Interviewer: The target is urease subunit beta from Corynebacterium, possibly one domain of it: MSSGFNAYITQPGEIVMNEGRATVTVSVANTGDRAIQVGSHYHFFEANAALEFDREAAYGRHLAIPSGLAIRFEPGDTREVELVDFGGARVLYGFSNLVDGPLDDEEIREQAMRRLEDFLKNSNSEDNVAQQRITPHEE
The starting design is a 94-residue minibinder: GDDEDEAYFFKRVSEDEFVALIFSIWKDENGNLHIKILEANLYDSDFIELEDFSDYSQYYSFSEDELAEKFGALSDQEIVKKVLKAAVEEILAQ

Folding the sequences together gives this model.
């Protein structure tokens, strides 16, 4: 039997659930050779580059699972996950340092998309050992 | 609750450990920048909570003059980033 989640798309990046929370579903493939775990409030857009999914749809979103839990992606596995918009001030710092500011600022978002391109290129290098771990950029 | 102002920070602090902060950030009527750490937690690489630092209240406030003196021409985003990194260092030193 499938996961049992029901979702309806009403606006770009927003889906209404039975609980009244909007979610977006993305298909996530772990293309690396090691398991990757992502916590409930990790900015999914910035998750390990070995995870292949619609990154644009993940911008400003985290896993729609209970706070403090995580999802584990096994090597070679593909699974669907539900994402939900960050609430609050919608300001993120750290993670993979793709944002570092207000999510809804157009210049920040455009910069994040450019940083994403470089971030994904580096994951295709021979430094696969680091892909099991989320590594923020050093200043 | 009333978490409309909450912002999020996440940073690796060792090979297998990460710090997550929930914080508030605002400027008051006089242009003073405020950053208040609301929650701080340490996680391992499996996102299992190792420690809860919520007992360590941290609050930063900078006047416009202090911002100019301490940070010069840095953008607000760069200033916040420096303050949050310093906050993590202080939390872990306790």
């Amino acid at each position: 039997m499938s996961s049992g989640f029901n979702a309806y798309i009403t606006q770009p990046g927003e889906i209404v659930m039975n609980e009244g929370r909007a979610t977006v579903t993305v298909s996530v493939a772990n293309t690396g050779d090691r398991a990757i775990q992502v916590g409930s409030h990790y900015h999914f857009f910035e998750a390990n580059a070995a995870l292949e999914f619609d990154r644009e749809a993940a911008y400003g979103r985290h896993l729609a699972i209970p706070s403090g839990l995580a999802i584990r992606f096994e090597p070679g596995d593909t699974r669907e996950v539900e994402l939900v918009d960050f609430g609050g001030a919608r300001v993120l710092y750290g993670f993979s340092n793709l944002v570092d500011g207000p999510l809804d600022d157009e210049e920040i978002r455009e910069q994040a998309m450019r940083r994403l391109e470089d971030f994904l290129k580096n994951s295709n290098s021979e430094d696969n050992v680091a892909q099991q771990r989320i590594t923020p950029h050093e200043e | 609750g009333d978490d409309e102002d909450e912002a999020y920070f996440f940073k690796r602090v060792s090979e297998d450990e990460f710090v997550a902060l929930i914080f508030s950030i605002w400027k008051d009527e006089n242009g003073n920048l405020h950053i208040k750490i609301l929650e701080a937690n340490l996680y391992d690489s499996d996102f299992i909570e190792l420690e809860d630092f919520s007992d360590y209240s941290q609050y930063y406030s900078f006047s416009e003059d202090e911002l100019a003196e301490k940070f010069g021409a840095l953008s607000d985003q760069e200033i916040v980033k420096k303050v949050l990194k310093a906050a993590v260092e202080e939390i872990l030193a306790q």
Nothing here is measured in a laboratory; the structures and the binding effects alike are computational predictions. The first trial makes three mutations in the binder: alanine 7 to tyrosine, leucine 84 to isoleucine and lysine 85 to tyrosine. Ala7, on the first strand, rests on target Val91. On the second helix, Leu84 covers target Tyr93 and Lys85 only grazes target Glu139. Keep, cut, or indifferent?

Designer: Cut; predicted binding worsens by a wide margin, and the starting design remains the incumbent. The model finds no bound arrangement it trusts, so there are no new contacts to read. Tyrosine is much bulkier than alanine, which may crowd the strand, but three mutations move together.

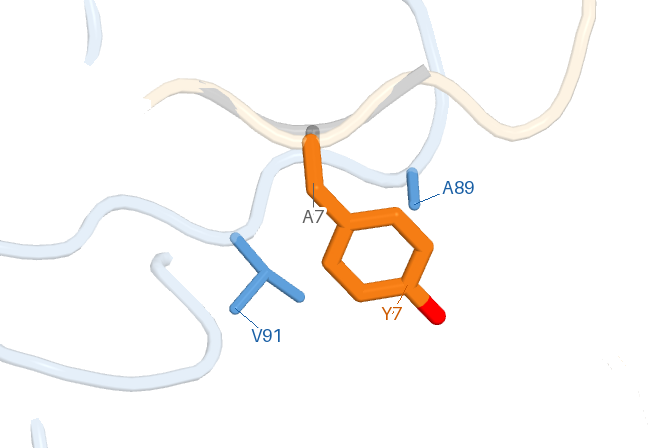
Close-up of alanine 7 to tyrosine, with the old side chain gray, the new one orange and target residues Ala89 and Val91 blue. Only one of the repeated predictions is pictured each time, with dashes for its possible hydrogen bonds; the text goes by what most predictions agree on, which may be fewer bonds.

Interviewer: Next come glutamate 4 to aspartate, phenylalanine 10 to tryptophan and phenylalanine 62 to tyrosine. Glu4 pairs backbone to backbone with target Ala89. Phe10, on the first strand, packs against target Tyr42 and Phe95 and has backbone hydrogen bonds with Tyr93 and Phe95. Phe62 touches nothing on the target. Does the variant gain or lose affinity?

Designer: It gains predicted affinity and becomes the incumbent. Trp10 keeps all of Phe10's contacts, Asp4 loses its steady one, and Tyr62 still has none. Tryptophan's larger aromatic surface may suit this spot, though the trial doesn't isolate it.

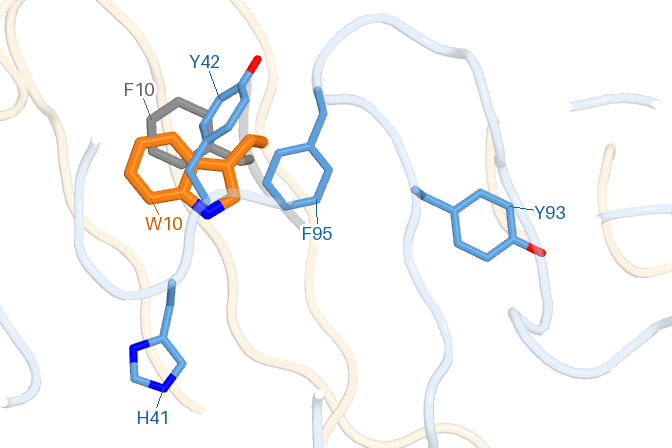
Close-up of phenylalanine 10 to tryptophan, with target residues His41, Tyr42, Tyr93 and Phe95.

Interviewer: Now tyrosine 8 to threonine, aspartate 46 to serine and valine 80 to threonine. Tyr8 packs against target His41, Phe86, Leu92 and Phe95, and its backbone pairs with target Val91 and Tyr93. Asp46, in a loop, makes a backbone hydrogen bond to target Gln37. Val80, on the second helix, lies against target Tyr93. If adopted, is this worth keeping?

Designer: No, predicted binding declines sharply, and the incumbent stands. No reliable bound pose emerges. Threonine is too small to cover what Tyr8 covers, which probably contributes.

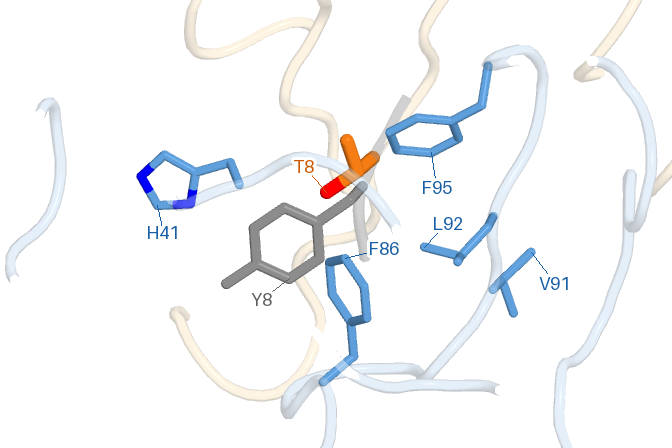
Close-up of tyrosine 8 to threonine, with target residues His41, Phe86, Val91, Leu92 and Phe95.

Interviewer: Four mutations this time: glutamate 6 to lysine, phenylalanine 23 to tyrosine, aspartate 44 to glutamate and lysine 81 to threonine. Glu6 pairs through its backbone with target Ala89, and Phe23 packs on target Tyr93. Asp44 has no steady contact. Lys81 packs on target Tyr93 and Asp100 and forms a salt bridge with Asp100. How does it rank against the incumbent?

Designer: Far below it, by prediction, so the incumbent stays. The model can't place this variant confidently. Threonine carries no charge, so the salt bridge to target Asp100 can't form; that may be part of the loss.

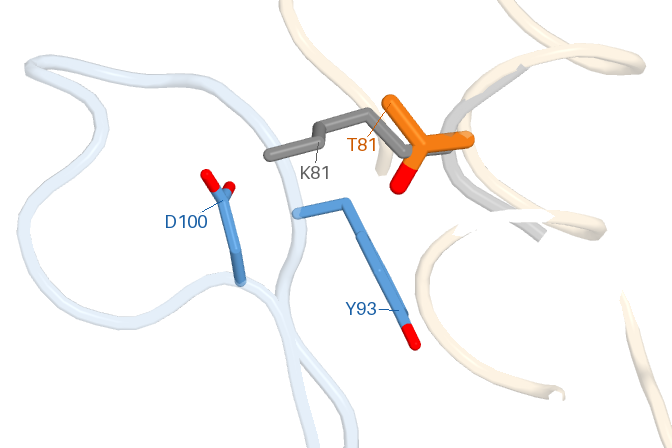
Close-up of lysine 81 to threonine, laid onto the earlier design's pose, with target residues Tyr93 and Asp100.

Interviewer: Give me a call on tyrosine 8 to leucine, phenylalanine 23 to arginine, phenylalanine 47 to serine and glutamine 77 to lysine. Tyr8 and Phe23 have the contacts already described. Phe47, in a loop, packs over target Gln37, Val38, Gly39 and Tyr42, while Gln77, on the second helix, packs on target Tyr93.

Designer: Cut; the prediction is much worse binding, and the incumbent holds. Again no dependable pose appears. Serine 47 gives up nearly all of phenylalanine's nonpolar surface, a likely contributor among four changes.

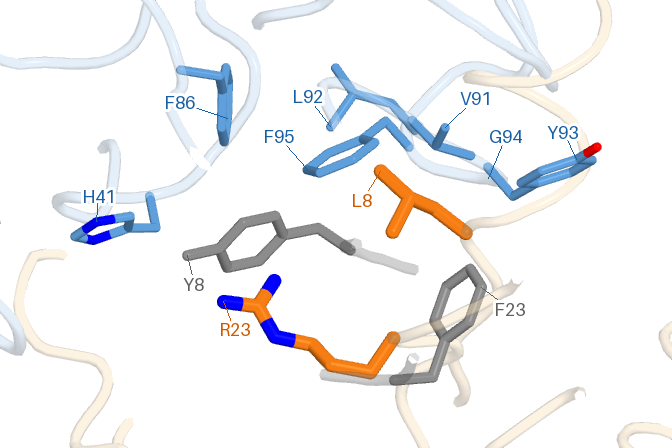
Close-up of tyrosine 8 to leucine and phenylalanine 23 to arginine, laid onto the earlier design's pose, with target residues His41, Phe86, Val91, Leu92, Tyr93, Gly94 and Phe95.

Interviewer: Then aspartate 4 to lysine, tyrosine 8 to asparagine and serine 45 to leucine. Asp4 and Ser45 have no steady target contact; Tyr8 keeps its broad packing and backbone pairing. Gain or loss?

Designer: It loses predicted affinity, plainly but not drastically, and the incumbent stays. Lys4 pairs by backbone with target Ala89, and Leu45 brushes target Gln37 and residues 130 to 132. Asn8 keeps the strand pairing but packs only on target Phe86 and Leu92. That smaller, more polar side chain plausibly costs more than the new contacts return.

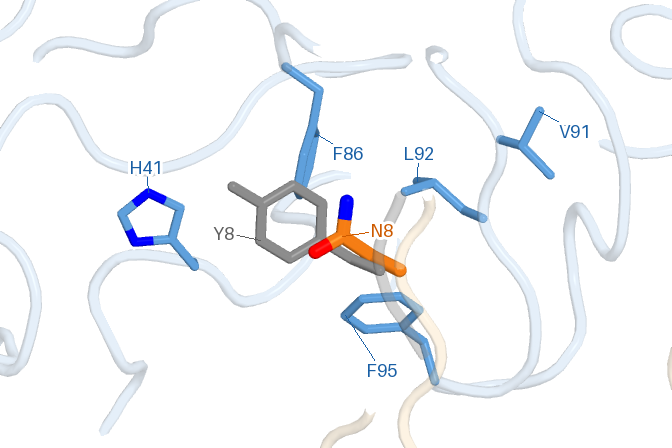
Close-up of tyrosine 8 to asparagine, with target residues His41, Phe86, Val91, Leu92 and Phe95.

Interviewer: Consider glutamate 6 to arginine, phenylalanine 9 to lysine and aspartate 44 to phenylalanine. Glu6 has its backbone pairing with target Ala89, Phe9 packs on target Tyr93 and Gly94, and Asp44 touches nothing. Worth keeping?

Designer: No, binding is expected to fall off heavily, and the incumbent remains. There is no confident pose to inspect. Lys9 puts a charge where a nonpolar ring sat against the target, which may hurt.

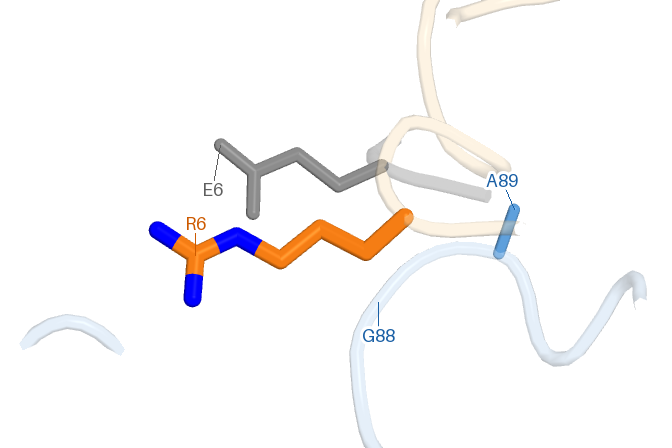
Close-up of glutamate 6 to arginine, laid onto the earlier design's pose, with target residues Gly88 and Ala89.

Interviewer: How should tyrosine 8 to isoleucine, tryptophan 10 to isoleucine and glutamine 77 to alanine rank? Tyr8 and Trp10 are neighboring aromatic contacts on the first strand, reaching target Phe95 among others, and Gln77 packs on target Tyr93.

Designer: Far below the incumbent in the predictions, so nothing carries forward. The complex isn't modelled with confidence. Two aromatic rings disappear at once, a reasonable suspect.

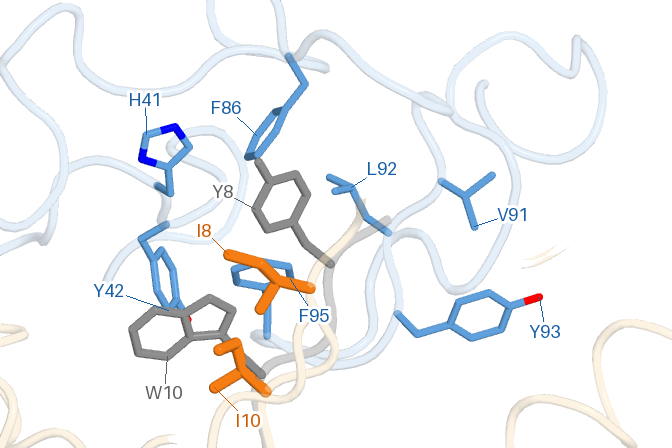
Close-up of tyrosine 8 to isoleucine and tryptophan 10 to isoleucine, laid onto the earlier design's pose, with target residues His41, Tyr42, Phe86, Val91, Leu92, Tyr93 and Phe95.

Interviewer: Next, aspartate 5 to asparagine, isoleucine 25 to leucine, isoleucine 48 to asparagine and glutamine 77 to aspartate. Asp5 packs on target Ala89, Gln77 on target Tyr93. Ile25, on the second strand, and Ile48, in a loop, have no steady contact. Keep, cut, or indifferent?

Designer: Keep; predicted binding improves, and this is the new incumbent. Asp77 still packs on target Tyr93 and adds a hydrogen bond to it, which may help. Leu25 now grazes target Val91 and Tyr93, Asn5 touches its surroundings only lightly, and Asn48 has no contact. Lys81 swaps its packing on Tyr93 for a hydrogen bond to target Asn97.

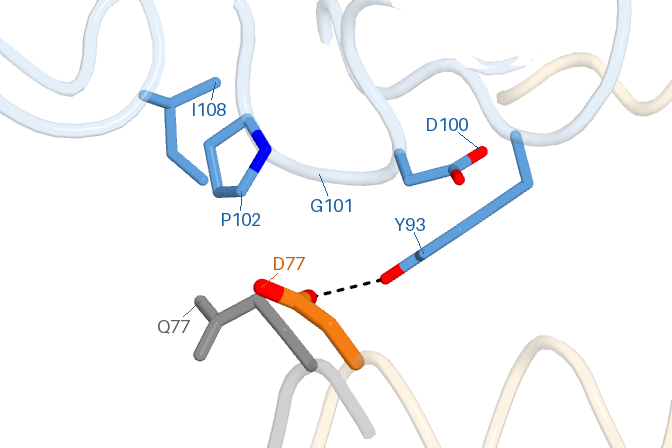
Close-up of glutamine 77 to aspartate, with target residues Tyr93, Asp100, Gly101, Pro102 and Ile108.

Interviewer: Now phenylalanine 9 to leucine, phenylalanine 47 to histidine and serine 75 to threonine. Phe9 packs on target Tyr93 and Gly94, Phe47 on target Gln37, Val38, Gly39 and Tyr42, and Ser75 on nothing. Gain or loss?

Designer: Neither; predicted affinity is about unchanged, and the incumbent stays. Leu9 still packs on target Tyr93, and His47 keeps all four of Phe47's partners. Both replacements preserve much of the packing, which fits a flat result.

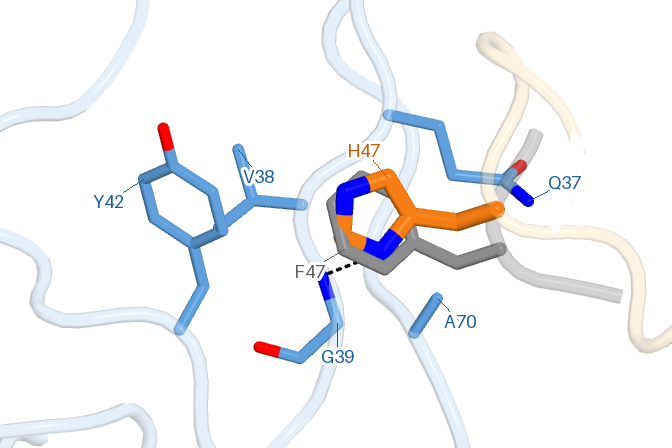
Close-up of phenylalanine 47 to histidine, with target residues Gln37, Val38, Gly39, Tyr42 and Ala70.

Interviewer: Then phenylalanine 9 to aspartate, phenylalanine 18 to tyrosine, leucine 25 to phenylalanine and aspartate 46 to leucine. Phe9 packs as before, Phe18 is out of contact, Leu25 grazes target Val91 and Tyr93, and Asp46 packs on and backbone-bonds to target Gln37. Worth adopting?

Designer: No, the predicted decline is large, and the incumbent survives. The model offers no trustworthy pose. Asp9 places a charge against a largely nonpolar patch, one possible cause of several.

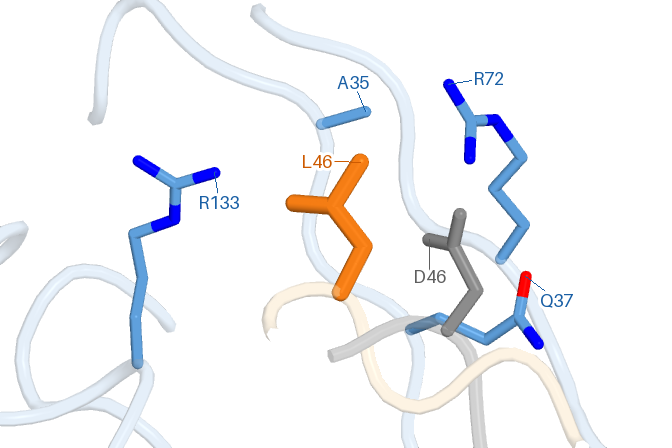
Close-up of aspartate 46 to leucine, with target residues Ala35, Gln37, Arg72 and Arg133.

Interviewer: Where does glutamate 6 to aspartate, tyrosine 8 to tryptophan and aspartate 16 to methionine rank? Glu6 pairs with target Ala89, Tyr8 has its wide packing, and Asp16 is a loop residue without target contact.

Designer: Far below the incumbent, as computed; the incumbent stays. Yet Asp6 and Trp8 retain the listed contacts of the residues they replace, Met16 adds none, and Asp46 even gains a salt bridge with target Arg72. The contacts don't explain this loss.

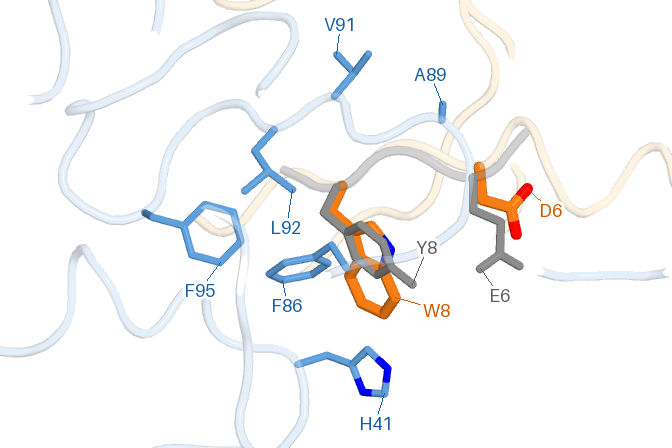
Close-up of tyrosine 8 to tryptophan and glutamate 6 to aspartate, with target residues His41, Phe86, Ala89, Val91, Leu92 and Phe95.

Interviewer: Your call on alanine 7 to valine, leucine 25 to methionine and phenylalanine 47 to tryptophan? Ala7 rests on target Val91, Leu25 grazes Val91 and Tyr93, and Phe47 packs on the target's 37 to 39 stretch and Tyr42.

Designer: Cut; binding is predicted to be far weaker, and the incumbent is unchanged. Val7 adds contact with target Tyr93, Met25 packs on Tyr93, and Trp47 reaches target Ala70 as well. Tyr8, however, loses target Phe95. Larger side chains may disturb the fit, but the contacts alone don't settle it.

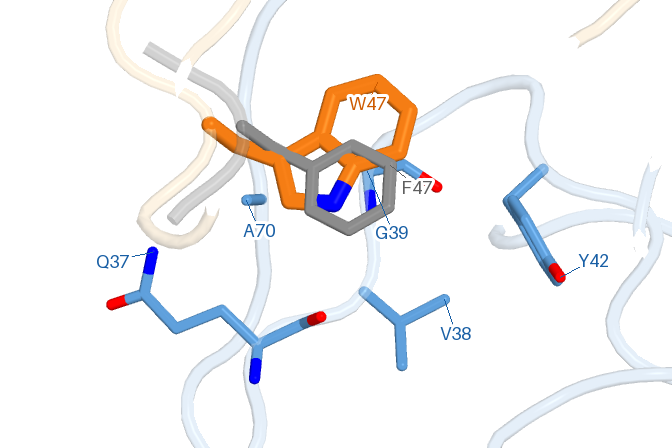
Close-up of phenylalanine 47 to tryptophan, with target residues Gln37, Val38, Gly39, Tyr42 and Ala70.

Interviewer: Now asparagine 5 to glycine, glutamate 6 to phenylalanine, tryptophan 10 to tyrosine and aspartate 77 to tyrosine. Asn5 skims target Gly88 and Ala89, Glu6 pairs with Ala89, Trp10 packs on target Tyr42 and Phe95, and Asp77 hydrogen-bonds to target Tyr93. Gain or loss?

Designer: It loses predicted affinity, heavily, and the incumbent stays. With no confident pose and four simultaneous changes, the cause can't be assigned.

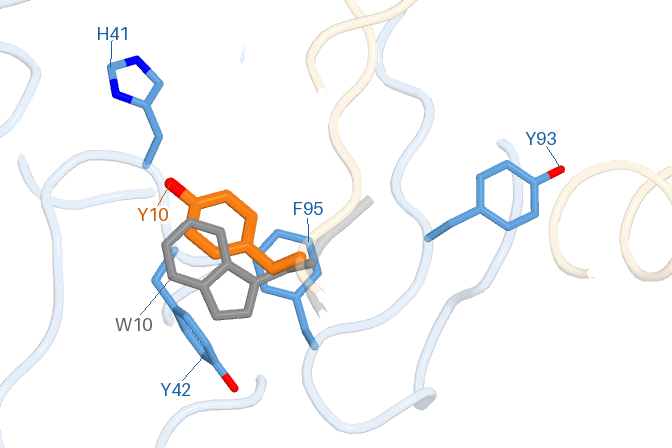
Close-up of tryptophan 10 to tyrosine, with target residues His41, Tyr42, Tyr93 and Phe95.

Interviewer: Next, glutamate 6 to tyrosine, tryptophan 10 to tyrosine and phenylalanine 23 to tryptophan. Their old contacts are, in turn, target Ala89, target Tyr42 and Phe95, and target Tyr93. Worth keeping?

Designer: No, predicted binding drops a long way, and the incumbent holds. Tyr10 keeps Trp10's contacts and Trp23 adds target Val91, but the binder shifts and Tyr6 only skims target residues 87 to 89. Losing the backbone pairing at position 6 is a plausible cost.

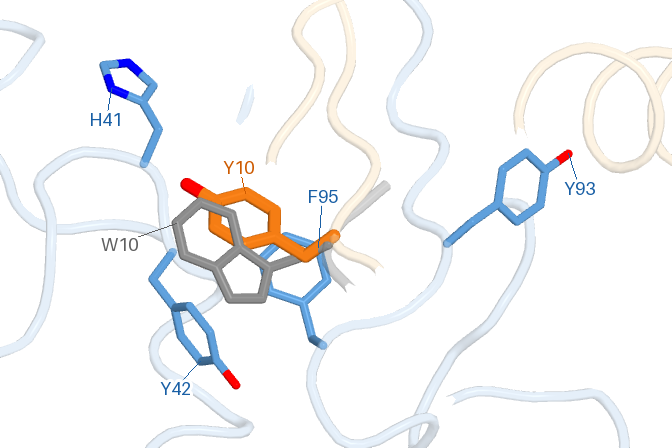
Close-up of tryptophan 10 to tyrosine in this second setting, with target residues His41, Tyr42, Tyr93 and Phe95.

Interviewer: Phenylalanine 9 to leucine and phenylalanine 47 to histidine return, now with alanine 20 to leucine and without the change at Ser75. Ala20, on the second strand, has no steady target contact. How does this rank?

Designer: Above the incumbent, by prediction, so it takes over. The binder shifts slightly in character of contact: Leu20 packs on target His41, Leu25 on target Val91, and Asn48 hydrogen-bonds to target Gln37. His47's side chain bonds to the backbone of target Gly39. Leu20's added nonpolar surface may matter, since the other two mutations were flat earlier, but Ser75 also differs between the trials.

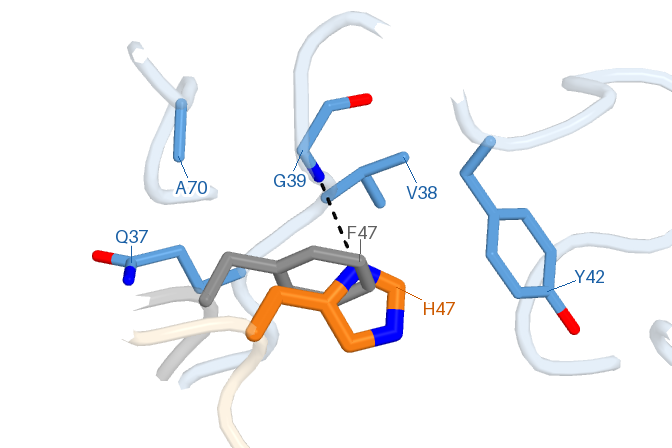
Close-up of phenylalanine 47 to histidine in this second setting, with target residues Gln37, Val38, Gly39, Tyr42 and Ala70.

Interviewer: From there, glutamate 6 to threonine, leucine 9 to methionine and leucine 84 to phenylalanine. Glu6 pairs with target Ala89; Leu9 and Leu84 both pack on target Tyr93. Keep, cut, or indifferent?

Designer: Cut; predicted binding worsens, and the incumbent stays. Thr6 keeps the backbone pairing and Met9 keeps target Tyr93, but Phe84 has no steady contact. That lost packing may contribute, as may Tyr8 losing target Phe95.

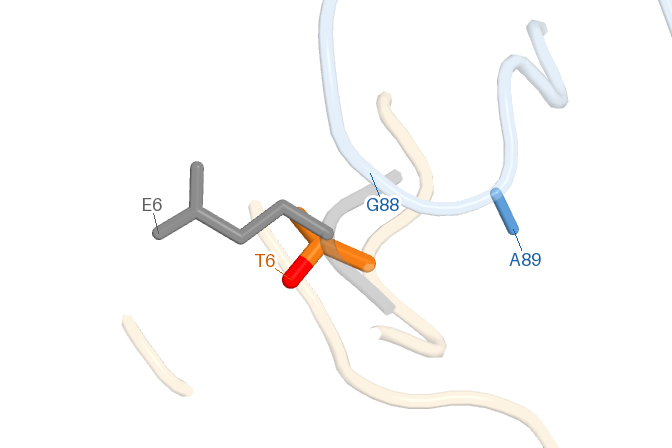
Close-up of glutamate 6 to threonine, with target residues Gly88 and Ala89.

Interviewer: And asparagine 5 to tryptophan, glutamate 6 to glutamine, phenylalanine 23 to leucine and aspartate 46 to histidine? Asn5 skims target Gly88 and Ala89, Glu6 pairs with Ala89, Phe23 packs on target Tyr93, and Asp46 backbone-bonds to target Gln37. Gain or loss?

Designer: It loses predicted affinity by a large margin, so the incumbent stands. Gln6 and His46 keep their backbone bonds, and Trp5 makes only light contact, now including target Ala7. The binder shifts, and Leu23 loses target Tyr93; giving up that aromatic contact may matter.

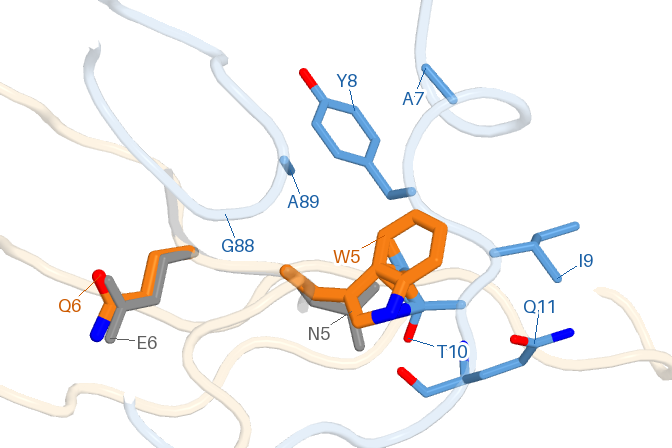
Close-up of glutamate 6 to glutamine and asparagine 5 to tryptophan, with the old binder laid onto the new pose and target residues Ala7 to Gln11, Gly88 and Ala89.

Interviewer: Which design finishes best?

Designer: The one carrying leucine 9, leucine 20 and histidine 47 on top of the earlier gains. It is predicted to bind far better than the start: GDDDNEAYLWKRVSEDEFVLLIFSLWKDENGNLHIKILEANLYDSDHNELEDFSDYSQYYSYSEDELAEKFGALSDDEIVKKVLKAAVEEILAQ

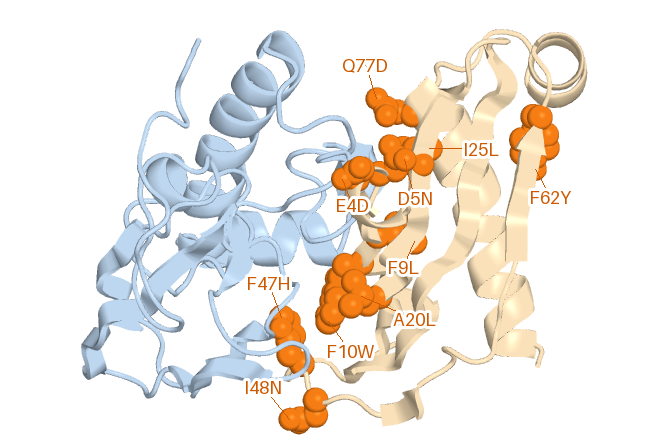
The whole final complex, with the target pale blue, the binder pale orange and the side chains that differ from the start as orange spheres.

Interviewer: So what does this target want from a binder?

Designer: The predictions favor a first strand that pairs with the target's 89 to 95 stretch. Keep Tyr8: threonine, leucine, asparagine, isoleucine and tryptophan all sit in losing trials. Tryptophan is favored at 10, a nonpolar leucine at 9 rather than a charge, and small alanine at 7. Glu6 is best left alone, although its contact is through the backbone and its side chain's role is unclear.

Around target Tyr93, favor Phe23, Val80 and Leu84, with Asp77 for a hydrogen bond and Lys81 for the salt bridge to target Asp100. Near target Gln37 to Tyr42, histidine 47 does well, while serine and tryptophan there appear only in losing sets; keep Asp46 beside it. Leucines at 20 and 25 add nonpolar contact.

Avoid charges on the nonpolar strand face, shrinking Tyr8, and assuming that more contact means better binding. Nearly all these mutations are tested in groups, so each lesson is a lead, not a proof.